User: The target is the tetracyclin repressor-like C-terminal domain-containing protein from Mycobacterium sp., and the binder is a 71-residue minibinder.
Target sequence: MTRRAYGKPRHRVNQMTTENAVSAQQRRKFVDAALTELALVGVDRFSIDRVARRVGVDPEVITAIWHDRRVLLMDAVLSNAQEHVPVPDTGSLRGDLTAYVRAQIEYHNSEQRRALFHAFLPNHANDLDGTEVRPDFWNIRIERMSVMLERAARRGELRDGLDTSEAMKMLSAAINFDTVYTDGPVRPDYAEVVLDIFLRGVNR
Starting binder sequence: SLDEFLATRSADANVLLARLWAISKLKEQSSGDPEDEEEIEEAQEKFIDKAKELGFSEEEAREELRSRGLI

Predicted structure:
Amino acid sequence: MTRRAYGKPRHRVNQMTTENAVSAQQRRKFVDAALTELALVGVDRFSIDRVARRVGVDPEVITAIWHDRRVLLMDAVLSNAQEHVPVPDTGSLRGDLTAYVRAQIEYHNSEQRRALFHAFLPNHANDLDGTEVRPDFWNIRIERMSVMLERAARRGELRDGLDTSEAMKMLSAAINFDTVYTDGPVRPDYAEVVLDIFLRGVNR
Amino acid sequence: SLDEFLATRSADANVLLARLWAISKLKEQSSGDPEDEEEIEEAQEKFIDKAKELGFSEEEAREELRSRGLI
């Protein structure tokens, strides 16, 4: 899609940009409605039909974009995470990772993340809803955040032979330890500990 | 207090936070018409009812909503 828009003349690019803007606005509207329904009824009662009713469209309009409710839920949760912890682009590895680690810890400690994850990941729910989406969510997050390391590699800031995806996974695991294992807040000063160790491990 | 309870990260505190989040989402999307206002009021009552089940007074629950701009 995006590459074909690049190859078109200016007036066709404008038309494609307009269509993409409408499509992006429409998708945001559906994602916002999905998060609202998730907050209201939880994952077990969440449905494409409820989202369609909230936005006033036929359910087929939504399933044309997301095949089923799992894909819609995953995209809505990923979109929410991206809004609160976007991929930084500060021009340096240290700047990017500092911004990322601090924003991620702040998000993990926030009431909004607690509310979202409670609504999304029920304690005793069927193994198919929250559990089945979780590996795909983290895989996609790791790939998106790896862009920081890939850019740093192109700038010559990383040691040779580093697997950027695995390095990013290690950083994510370190940040999530207390959230996953102790159910406690991440200490604010943990950012400096994590950054110091990780940067020493990946710097040229 | 209710504020202190919400900070405990217990399952019940997370239920209350999810209900506060739902009210916030509804208010962001409200057009101000009566149907939207009824939905918001229903969500507020669900929060209040849950807080009462957990041993907090209705006034404590309403004050929490006021302090957040949700009522």
Every structure and every outcome we discuss is computed by a model, and none has been measured in an experiment. The first mutation is R9K, in a binder loop. What does R9 do, and how does the mutant fare?

Expert: Binder R9 packs on target residues R114, G184 and P185, and its positive charge lies close to the like charge of R114. The R9K mutant ranks level with the parent sequence, so R9 stays. K9 still packs on G184 and P185 and adds D183, but its charge now sits near both R113 and R114. Lysine keeps the positive charge, which probably explains why so little changes.

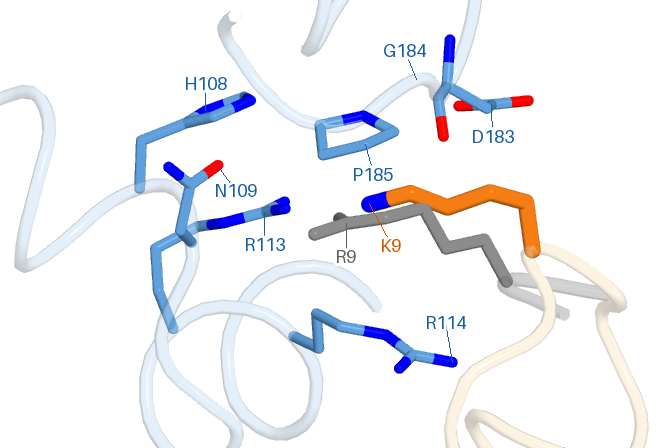
Close-up of R9K, with the old side chain in gray, the new one in orange and target residues R113, R114, D183, G184 and P185 in blue. In every panel, a dashed line is a polar contact in that particular model; the text follows the consensus of the predictions, so the two can differ.

User: Next is A18V, on binder helix 2. What is A18 near?

Expert: The small A18 side chain only just reaches target residues A39, A115 and H118. Adding bulk here could either fill space or cause a clash. The A18V mutant ranks higher than the parent sequence, and V18 is carried forward. Valine packs on A39, A115 and H118, and on A119 as well. The likely reason is size: a larger nonpolar side chain covers more of a surface that includes two alanines, and the model finds room for it.

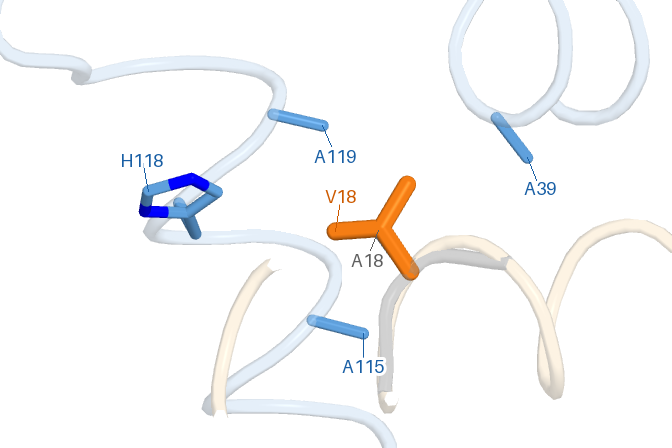
A18V beside target residues A39, A115, H118 and A119.

User: With V18 in place, the next mutation is W21Y, one helical turn further along. What would tyrosine be replacing?

Expert: It replaces a large aromatic side chain that packs on target residues L35, A39, A115 and L116, a mostly greasy patch. Tyrosine is still aromatic, but smaller, and it carries a hydroxyl group. The predicted effect is neutral: the mutant ranks about equal to its parent, and W21 is retained. Y21 keeps L35, A39 and L116, loses A115 and picks up Q112. The aromatic character survives, which may be why the swap costs nothing, though the contacts don't show why it gains nothing either.

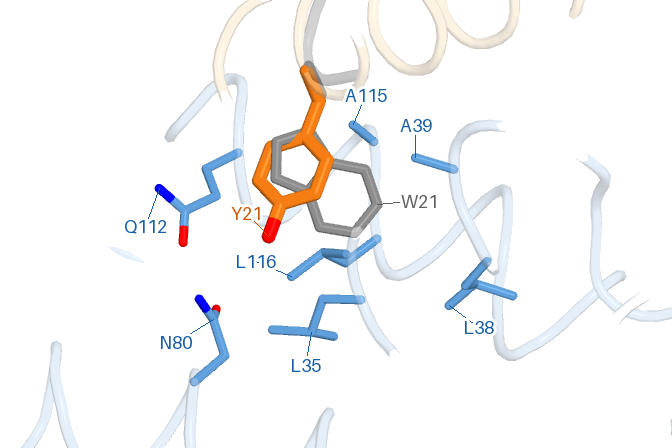
W21Y against target residues L35, A39, Q112, A115 and L116.

User: Now two mutations together, R9F+V15E. One is in the loop and the other near the start of helix 2. What do the old residues contribute?

Expert: R9 packs on target residues R114, G184 and P185 while holding its positive charge near R114. V15 makes only slight contact with H118. The double mutant is predicted to bind better than the parent sequence, so F9 and E15 both go forward. F9 packs on N109, R114, G184 and P185, and E15 forms a hydrogen bond to H118. Phenylalanine removes a like charge from beside R114 while still covering the same surface, which plausibly helps. Because the two mutations arrive together, the gain can't be assigned to either one.

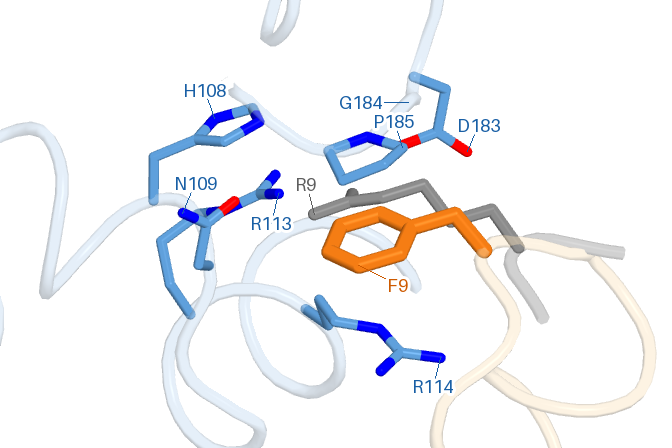
The R9F half of R9F+V15E, near target residues N109, R114, G184 and P185.

User: Back to position 21, now with F9, E15 and V18 in the parent sequence. The mutation is W21F. What is at stake?

Expert: The same tryptophan, still packed on target residues L35, A39, A115 and L116. Phenylalanine is a smaller aromatic and, unlike tyrosine, has no hydroxyl. This mutant ranks higher, and F21 joins the parent sequence. Its contacts are L35, A39, Q112 and L116, the same set that Y21 made, while Q29 elsewhere on the binder no longer packs on T36. Since the contact lists match, the difference from tyrosine may lie in polarity: a purely nonpolar ring suits this patch. That comparison is loose, because W21Y was tried in an earlier parent sequence.

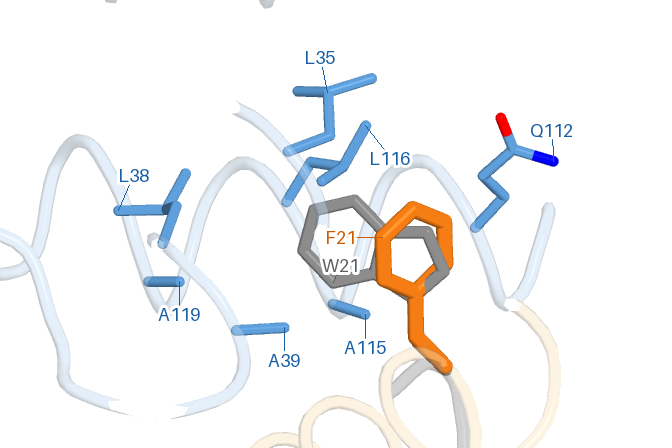
W21F beside target residues L35, A39, Q112, A115 and L116.

User: Next comes A7K, at the end of helix 1. Does A7 touch the target?

Expert: Only marginally, at R114. Lysine is long and positively charged, so it might reach further or meet repulsion from that arginine. Neither shows up in the ranking, where the mutant matches its parent, and A7 is kept. K7 has no more than a light touch on R114 itself. A side chain that makes so little contact probably has little influence on predicted binding.

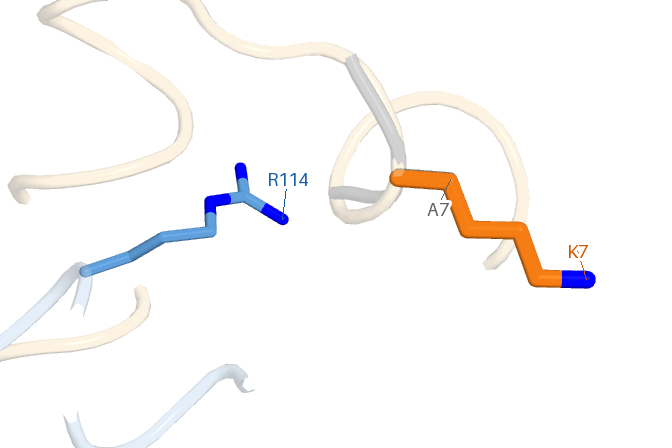
A7K, with target residue R114 nearby.

User: And T8S, in the loop just after it?

Expert: T8 contributes through its backbone, which hydrogen-bonds to target residue R114. Serine keeps the hydroxyl and drops a methyl group. The outcome is a tie with the parent sequence, and T8 remains. In the mutant's modelled structure the backbone hydrogen bond is gone, leaving S8 with slight contact to R114. The unchanged ranking suggests that this one hydrogen bond isn't essential to the prediction.

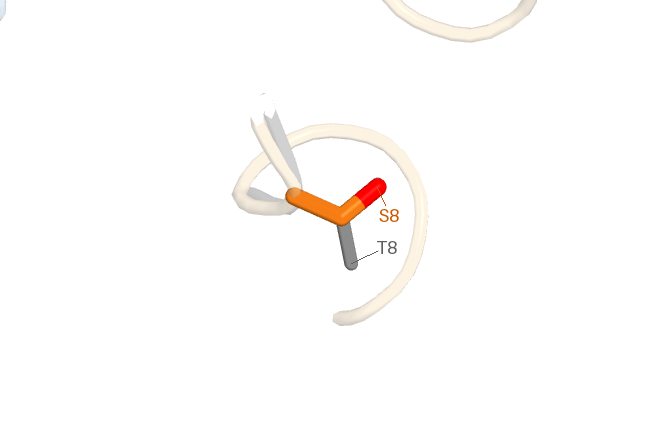
T8S, where no target residue lies close enough to be drawn.

User: The next mutant is A11E, early in helix 2. What does A11 do now?

Expert: Very little: it grazes target residue H118. Glutamate brings length and a negative charge to the same histidine that E15 already hydrogen-bonds. The A11E mutant is expected neither to enhance nor to reduce affinity, and A11 stays. E11 does pack on H118, so the contact grows without any improvement in rank. Perhaps H118 is already well served by E15 and its other neighbors, though the contacts alone can't settle that.

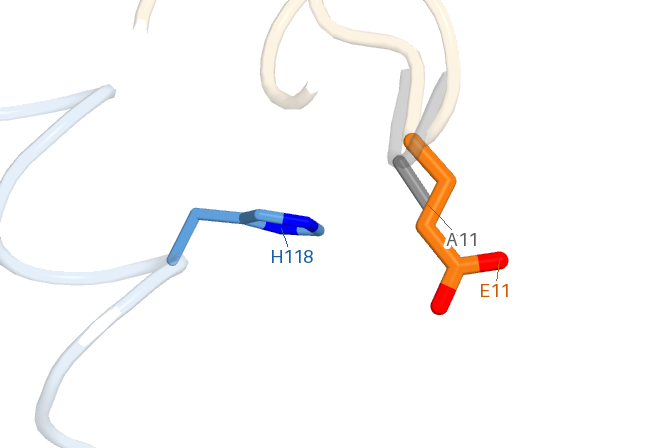
A11E next to target residue H118.

User: Now L6E, on helix 1. What is lost if L6 goes?

Expert: The recorded role of L6 is a hydrogen bond from its backbone to target residue R114. Glutamate swaps a greasy side chain for a negatively charged one, which on charge alone might seem attractive near an arginine. The predicted effect is negative, however, and L6 is restored. E6 packs on P185 instead, and the backbone hydrogen bond to R114 disappears. Nearby, F9 loses D183 while F21 gains A115. The loss of that hydrogen bond may contribute, and the hoped-for attraction between E6 and R114 doesn't appear.

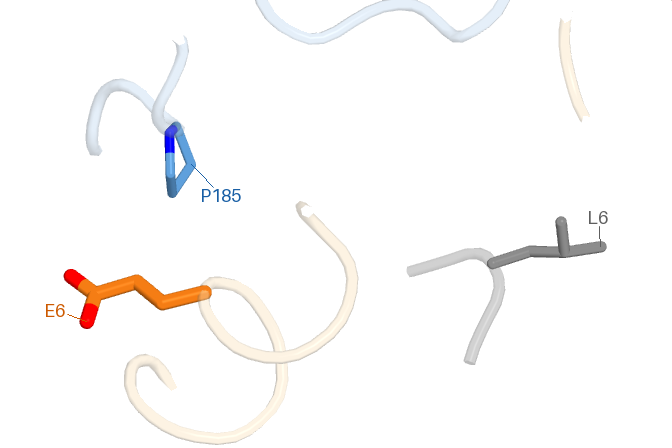
L6E near target residue P185, with the old binder laid onto the new pose.

User: Another pair: E15D+A22T, both on helix 2. What are these two doing beforehand?

Expert: E15 hydrogen-bonds to target residue H118, and A22 packs on A39 and L40. Aspartate keeps the negative charge on a shorter side chain, while threonine is larger and more polar than alanine. This mutant ranks far lower than the parent sequence, and both mutations are dropped. The model doesn't settle on a reliable binding arrangement, so there are no new contacts worth reading. Threonine may be too bulky or polar against A39 and L40, but with two mutations at once the blame can't be divided.

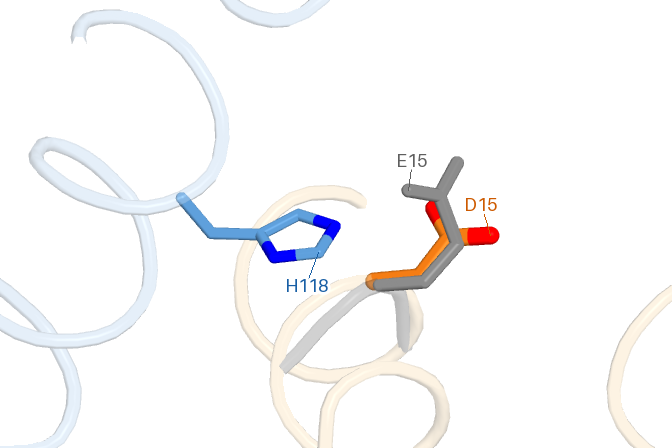
The E15D half of E15D+A22T, laid onto the parent's pose near target residue H118.

User: E39D next, on helix 3. Is it the same kind of shortening?

Expert: Yes, the charge stays and the side chain loses one carbon. E39 forms a salt bridge with target residue R54. The mutant ranks on a par with its parent, and E39 is kept. D39 hardly reaches R54, so the salt bridge is lost, probably because aspartate is shorter. Meanwhile, the side chain of Q29 gains a hydrogen bond to the backbone of D32, which might offset some of the loss.

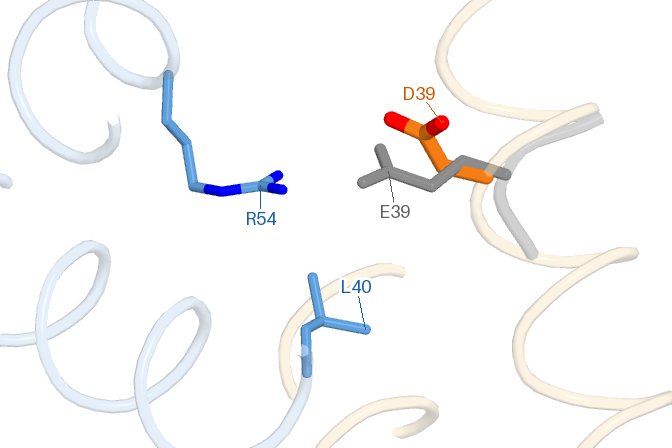
E39D beside target residues L40 and R54.

User: Then L6D+F21R, which changes helix 1 and helix 2 together. What do those positions hold?

Expert: L6 supplies its backbone hydrogen bond to target residue R114, and F21 packs on L35, A39, Q112 and L116. The mutant puts a negative charge at the first position and a positive one at the second. It is predicted to bind much worse, and neither mutation is carried forward. Again the model gives no dependable placement of the binder, so the new side chains can't be assigned contacts. A charged arginine is a poor match for the greasy patch around F21, which may be part of the problem, but L6D is changed at the same time and its share is unknown.

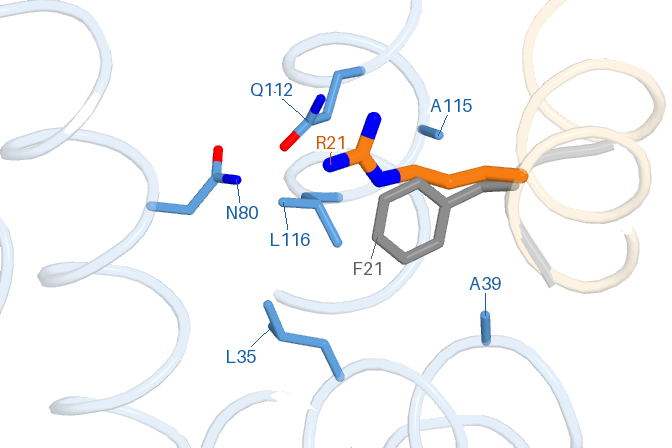
The F21R half of L6D+F21R, laid onto the parent's pose near target residues L35, A39, Q112 and L116.

User: A7 comes up again, this time as A7S. What might serine change?

Expert: It adds a small polar group where alanine has only a faint contact with target residue R114. The mutant ranks the same as the parent sequence for practical purposes, so A7 stays. S7 touches R114 just as lightly. As with lysine, the likely explanation is that this side chain sits at the margin of the interface.

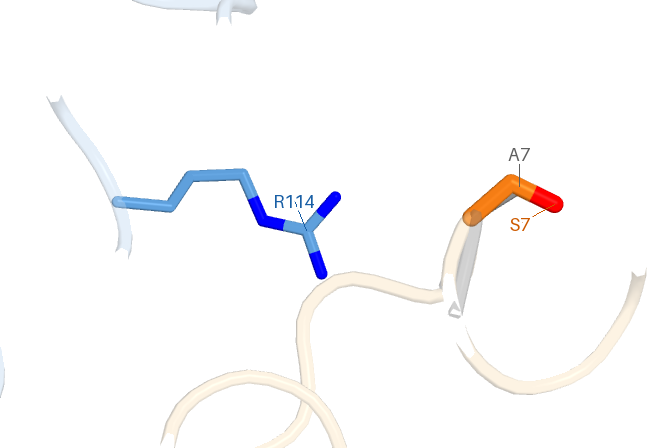
A7S, with target residue R114 nearby.

User: L17T is next, in the middle of helix 2. What does L17 cover?

Expert: It packs on target residues E111, R114 and A115. Threonine is smaller and more polar. The mutation is expected to reduce affinity, and L17 is retained. T17 keeps only E111, losing R114 and A115, although F21 picks up A115. The shorter side chain probably leaves part of the surface uncovered, and F21's extra contact doesn't make up for it in the ranking.

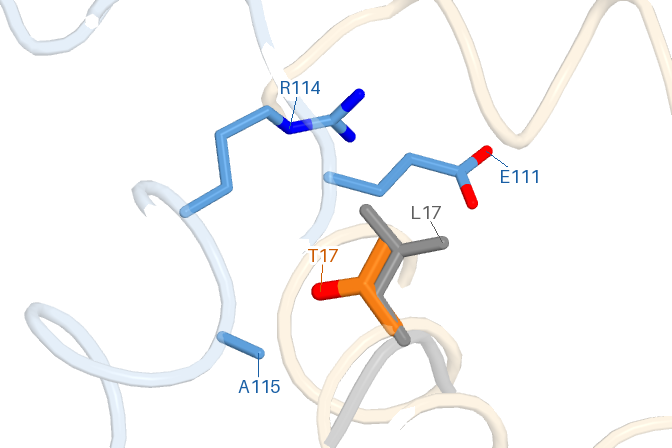
L17T beside target residues E111, R114 and A115.

User: What about N14F, near the start of the same helix? An aromatic is now in place at position 9, so how does one do here?

Expert: N14 has a polar job: it hydrogen-bonds to target residue R114 and also packs on H118. Phenylalanine offers a larger surface but can't form a side-chain hydrogen bond. The mutant ranks lower than its parent, and N14 stays. F14 packs on both R114 and H118, so contact remains but the hydrogen bond is gone. That loss is the most likely reason for the drop.

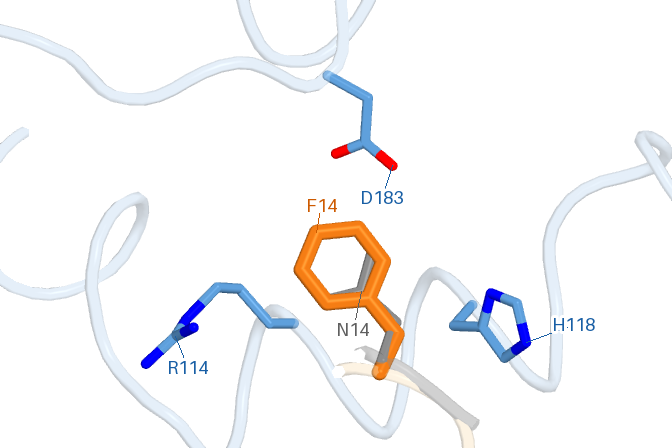
N14F near target residues R114 and H118.

User: The next mutant is F9N+Q29R, at opposite ends of the contact surface. What do F9 and Q29 hold?

Expert: F9 packs on target residues N109, R114, D183, G184 and P185, and Q29 hydrogen-bonds to T36. Asparagine is small and polar, while arginine is long and positively charged. The predicted effect is negative, and both positions revert to F9 and Q29. N9 now packs only on D183, with a hydrogen bond between the two backbones. R29 leaves T36 and packs on R54, another positive residue. The shrunken contact at position 9 fits the lower rank, but Q29R could be responsible for some or all of it.

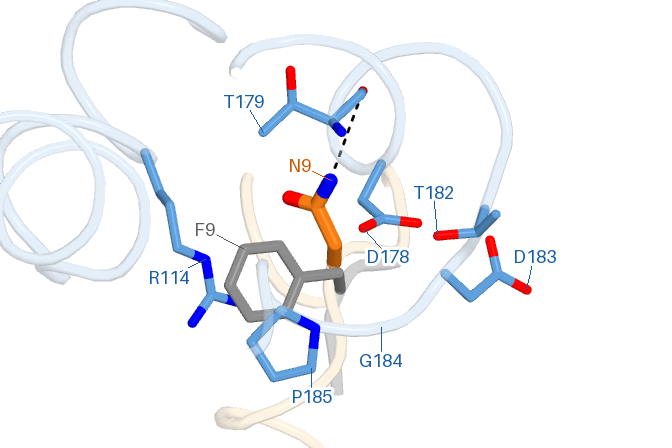
The F9N half of F9N+Q29R, near target residues R114, D183, G184 and P185.

User: A7G now. Could removing the side chain matter where changing it is the question?

Expert: Glycine takes away the methyl group that lightly touches target residue R114, and it can also make a helix more flexible. The prediction shows no meaningful shift in rank, and A7 is kept. G7 still comes only marginally near R114. Lysine, serine and glycine thus all give the same result here, consistent with a position that has little say in binding.

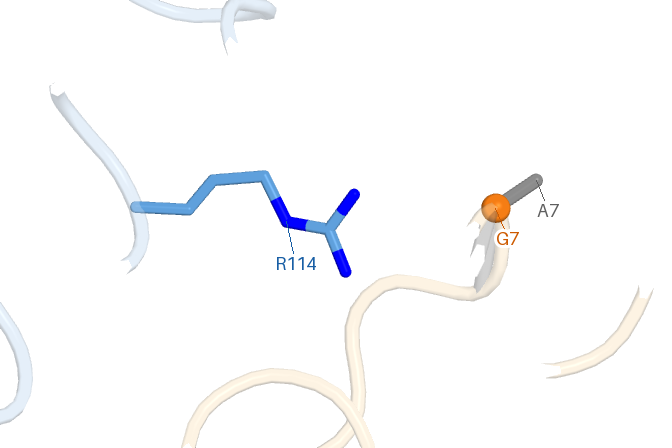
A7G, with target residue R114 nearby.

User: And L6E+E15Q, which pairs the earlier L6E with a new mutation on helix 2?

Expert: L6 gives the backbone hydrogen bond to target residue R114, and E15 hydrogen-bonds to H118. Glutamine is close to glutamate in size but has no charge. The double mutant ranks far lower than the parent sequence, a heavier drop than L6E shows alone, and neither mutation is kept. E6 packs on P185, and Q15 has only weak contact with H118. L2 gains R187, F5 gains P185 and F21 gains A115, while F9 loses D183. Losing the charge at position 15 may weaken its hold on H118. The comparison with L6E points to a cost from E15Q, though E15Q is not tested alone.

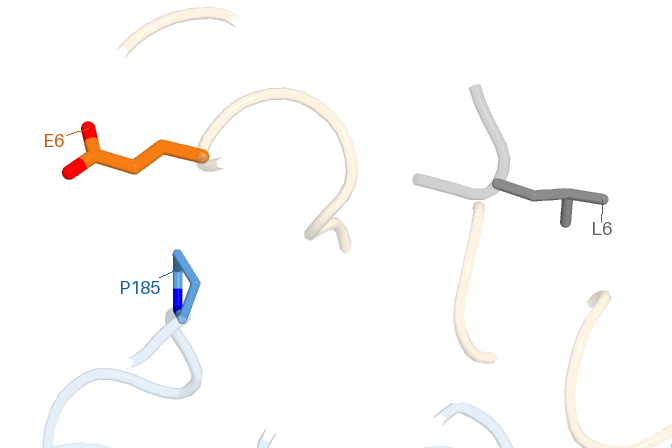
The L6E half of L6E+E15Q near target residue P185, with the old binder laid onto the new pose.

User: Which sequence is the best overall, then, and how does it compare with the starting one?

Expert: It is the parent sequence that has stood since W21F, carrying R9F, V15E, A18V and W21F. It ranks far higher than the starting sequence, and its interface is modelled with confidence.
Final binder sequence: SLDEFLATFSADANELLVRLFAISKLKEQSSGDPEDEEEIEEAQEKFIDKAKELGFSEEEAREELRSRGLI

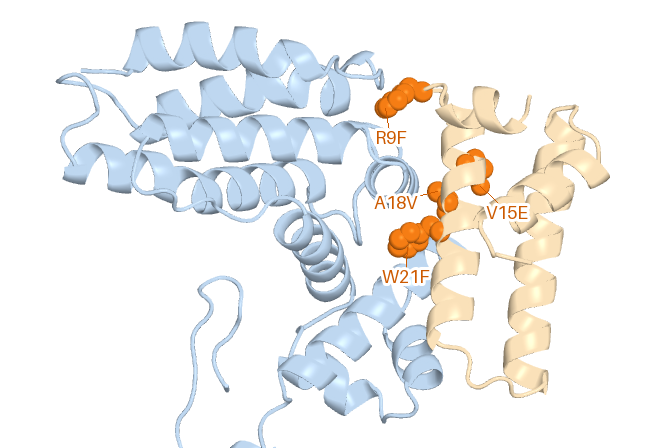
The whole final complex, with the target in pale blue, the binder in pale orange and the side chains that differ from the start as orange spheres.

User: What does this target want from a binder?

Expert: The predictions favor a helix laid along the target with a greasy face and a few well-placed polar groups. Position 21 is best filled by a nonpolar aromatic: phenylalanine ranks above tryptophan against L35, A39, Q112 and L116, tyrosine only equals tryptophan, and arginine appears in a mutant that fails badly. Valine at 18 suits the space by A39, A115, H118 and A119, and leucine at 17 outranks the smaller, polar threonine. A22 is best left small, although the evidence against threonine comes from a double mutant.

Around R114 and H118, the predictions favor keeping N14 for its hydrogen bond, since phenylalanine packs there and still ranks lower. Glutamate at 15 looks useful for H118, but each mutation at that position is paired with another, so its own value is uncertain. The same caution applies to phenylalanine at 9, which covers N109, R114 and the D183–P185 loop. Lysine there merely equals arginine, and asparagine is part of a losing pair. L6 should stay: glutamate alone lowers the rank.

Other positions are forgiving. A7 accepts lysine, serine or glycine, and T8S, A11E and E39D rank level too, even where a hydrogen bond or salt bridge vanishes. So the predictions advise against charge in the greasy patch, against trimming L17, and against trading N14's hydrogen bond for bulk. They also show that adding a contact, as A11E does, need not improve predicted binding.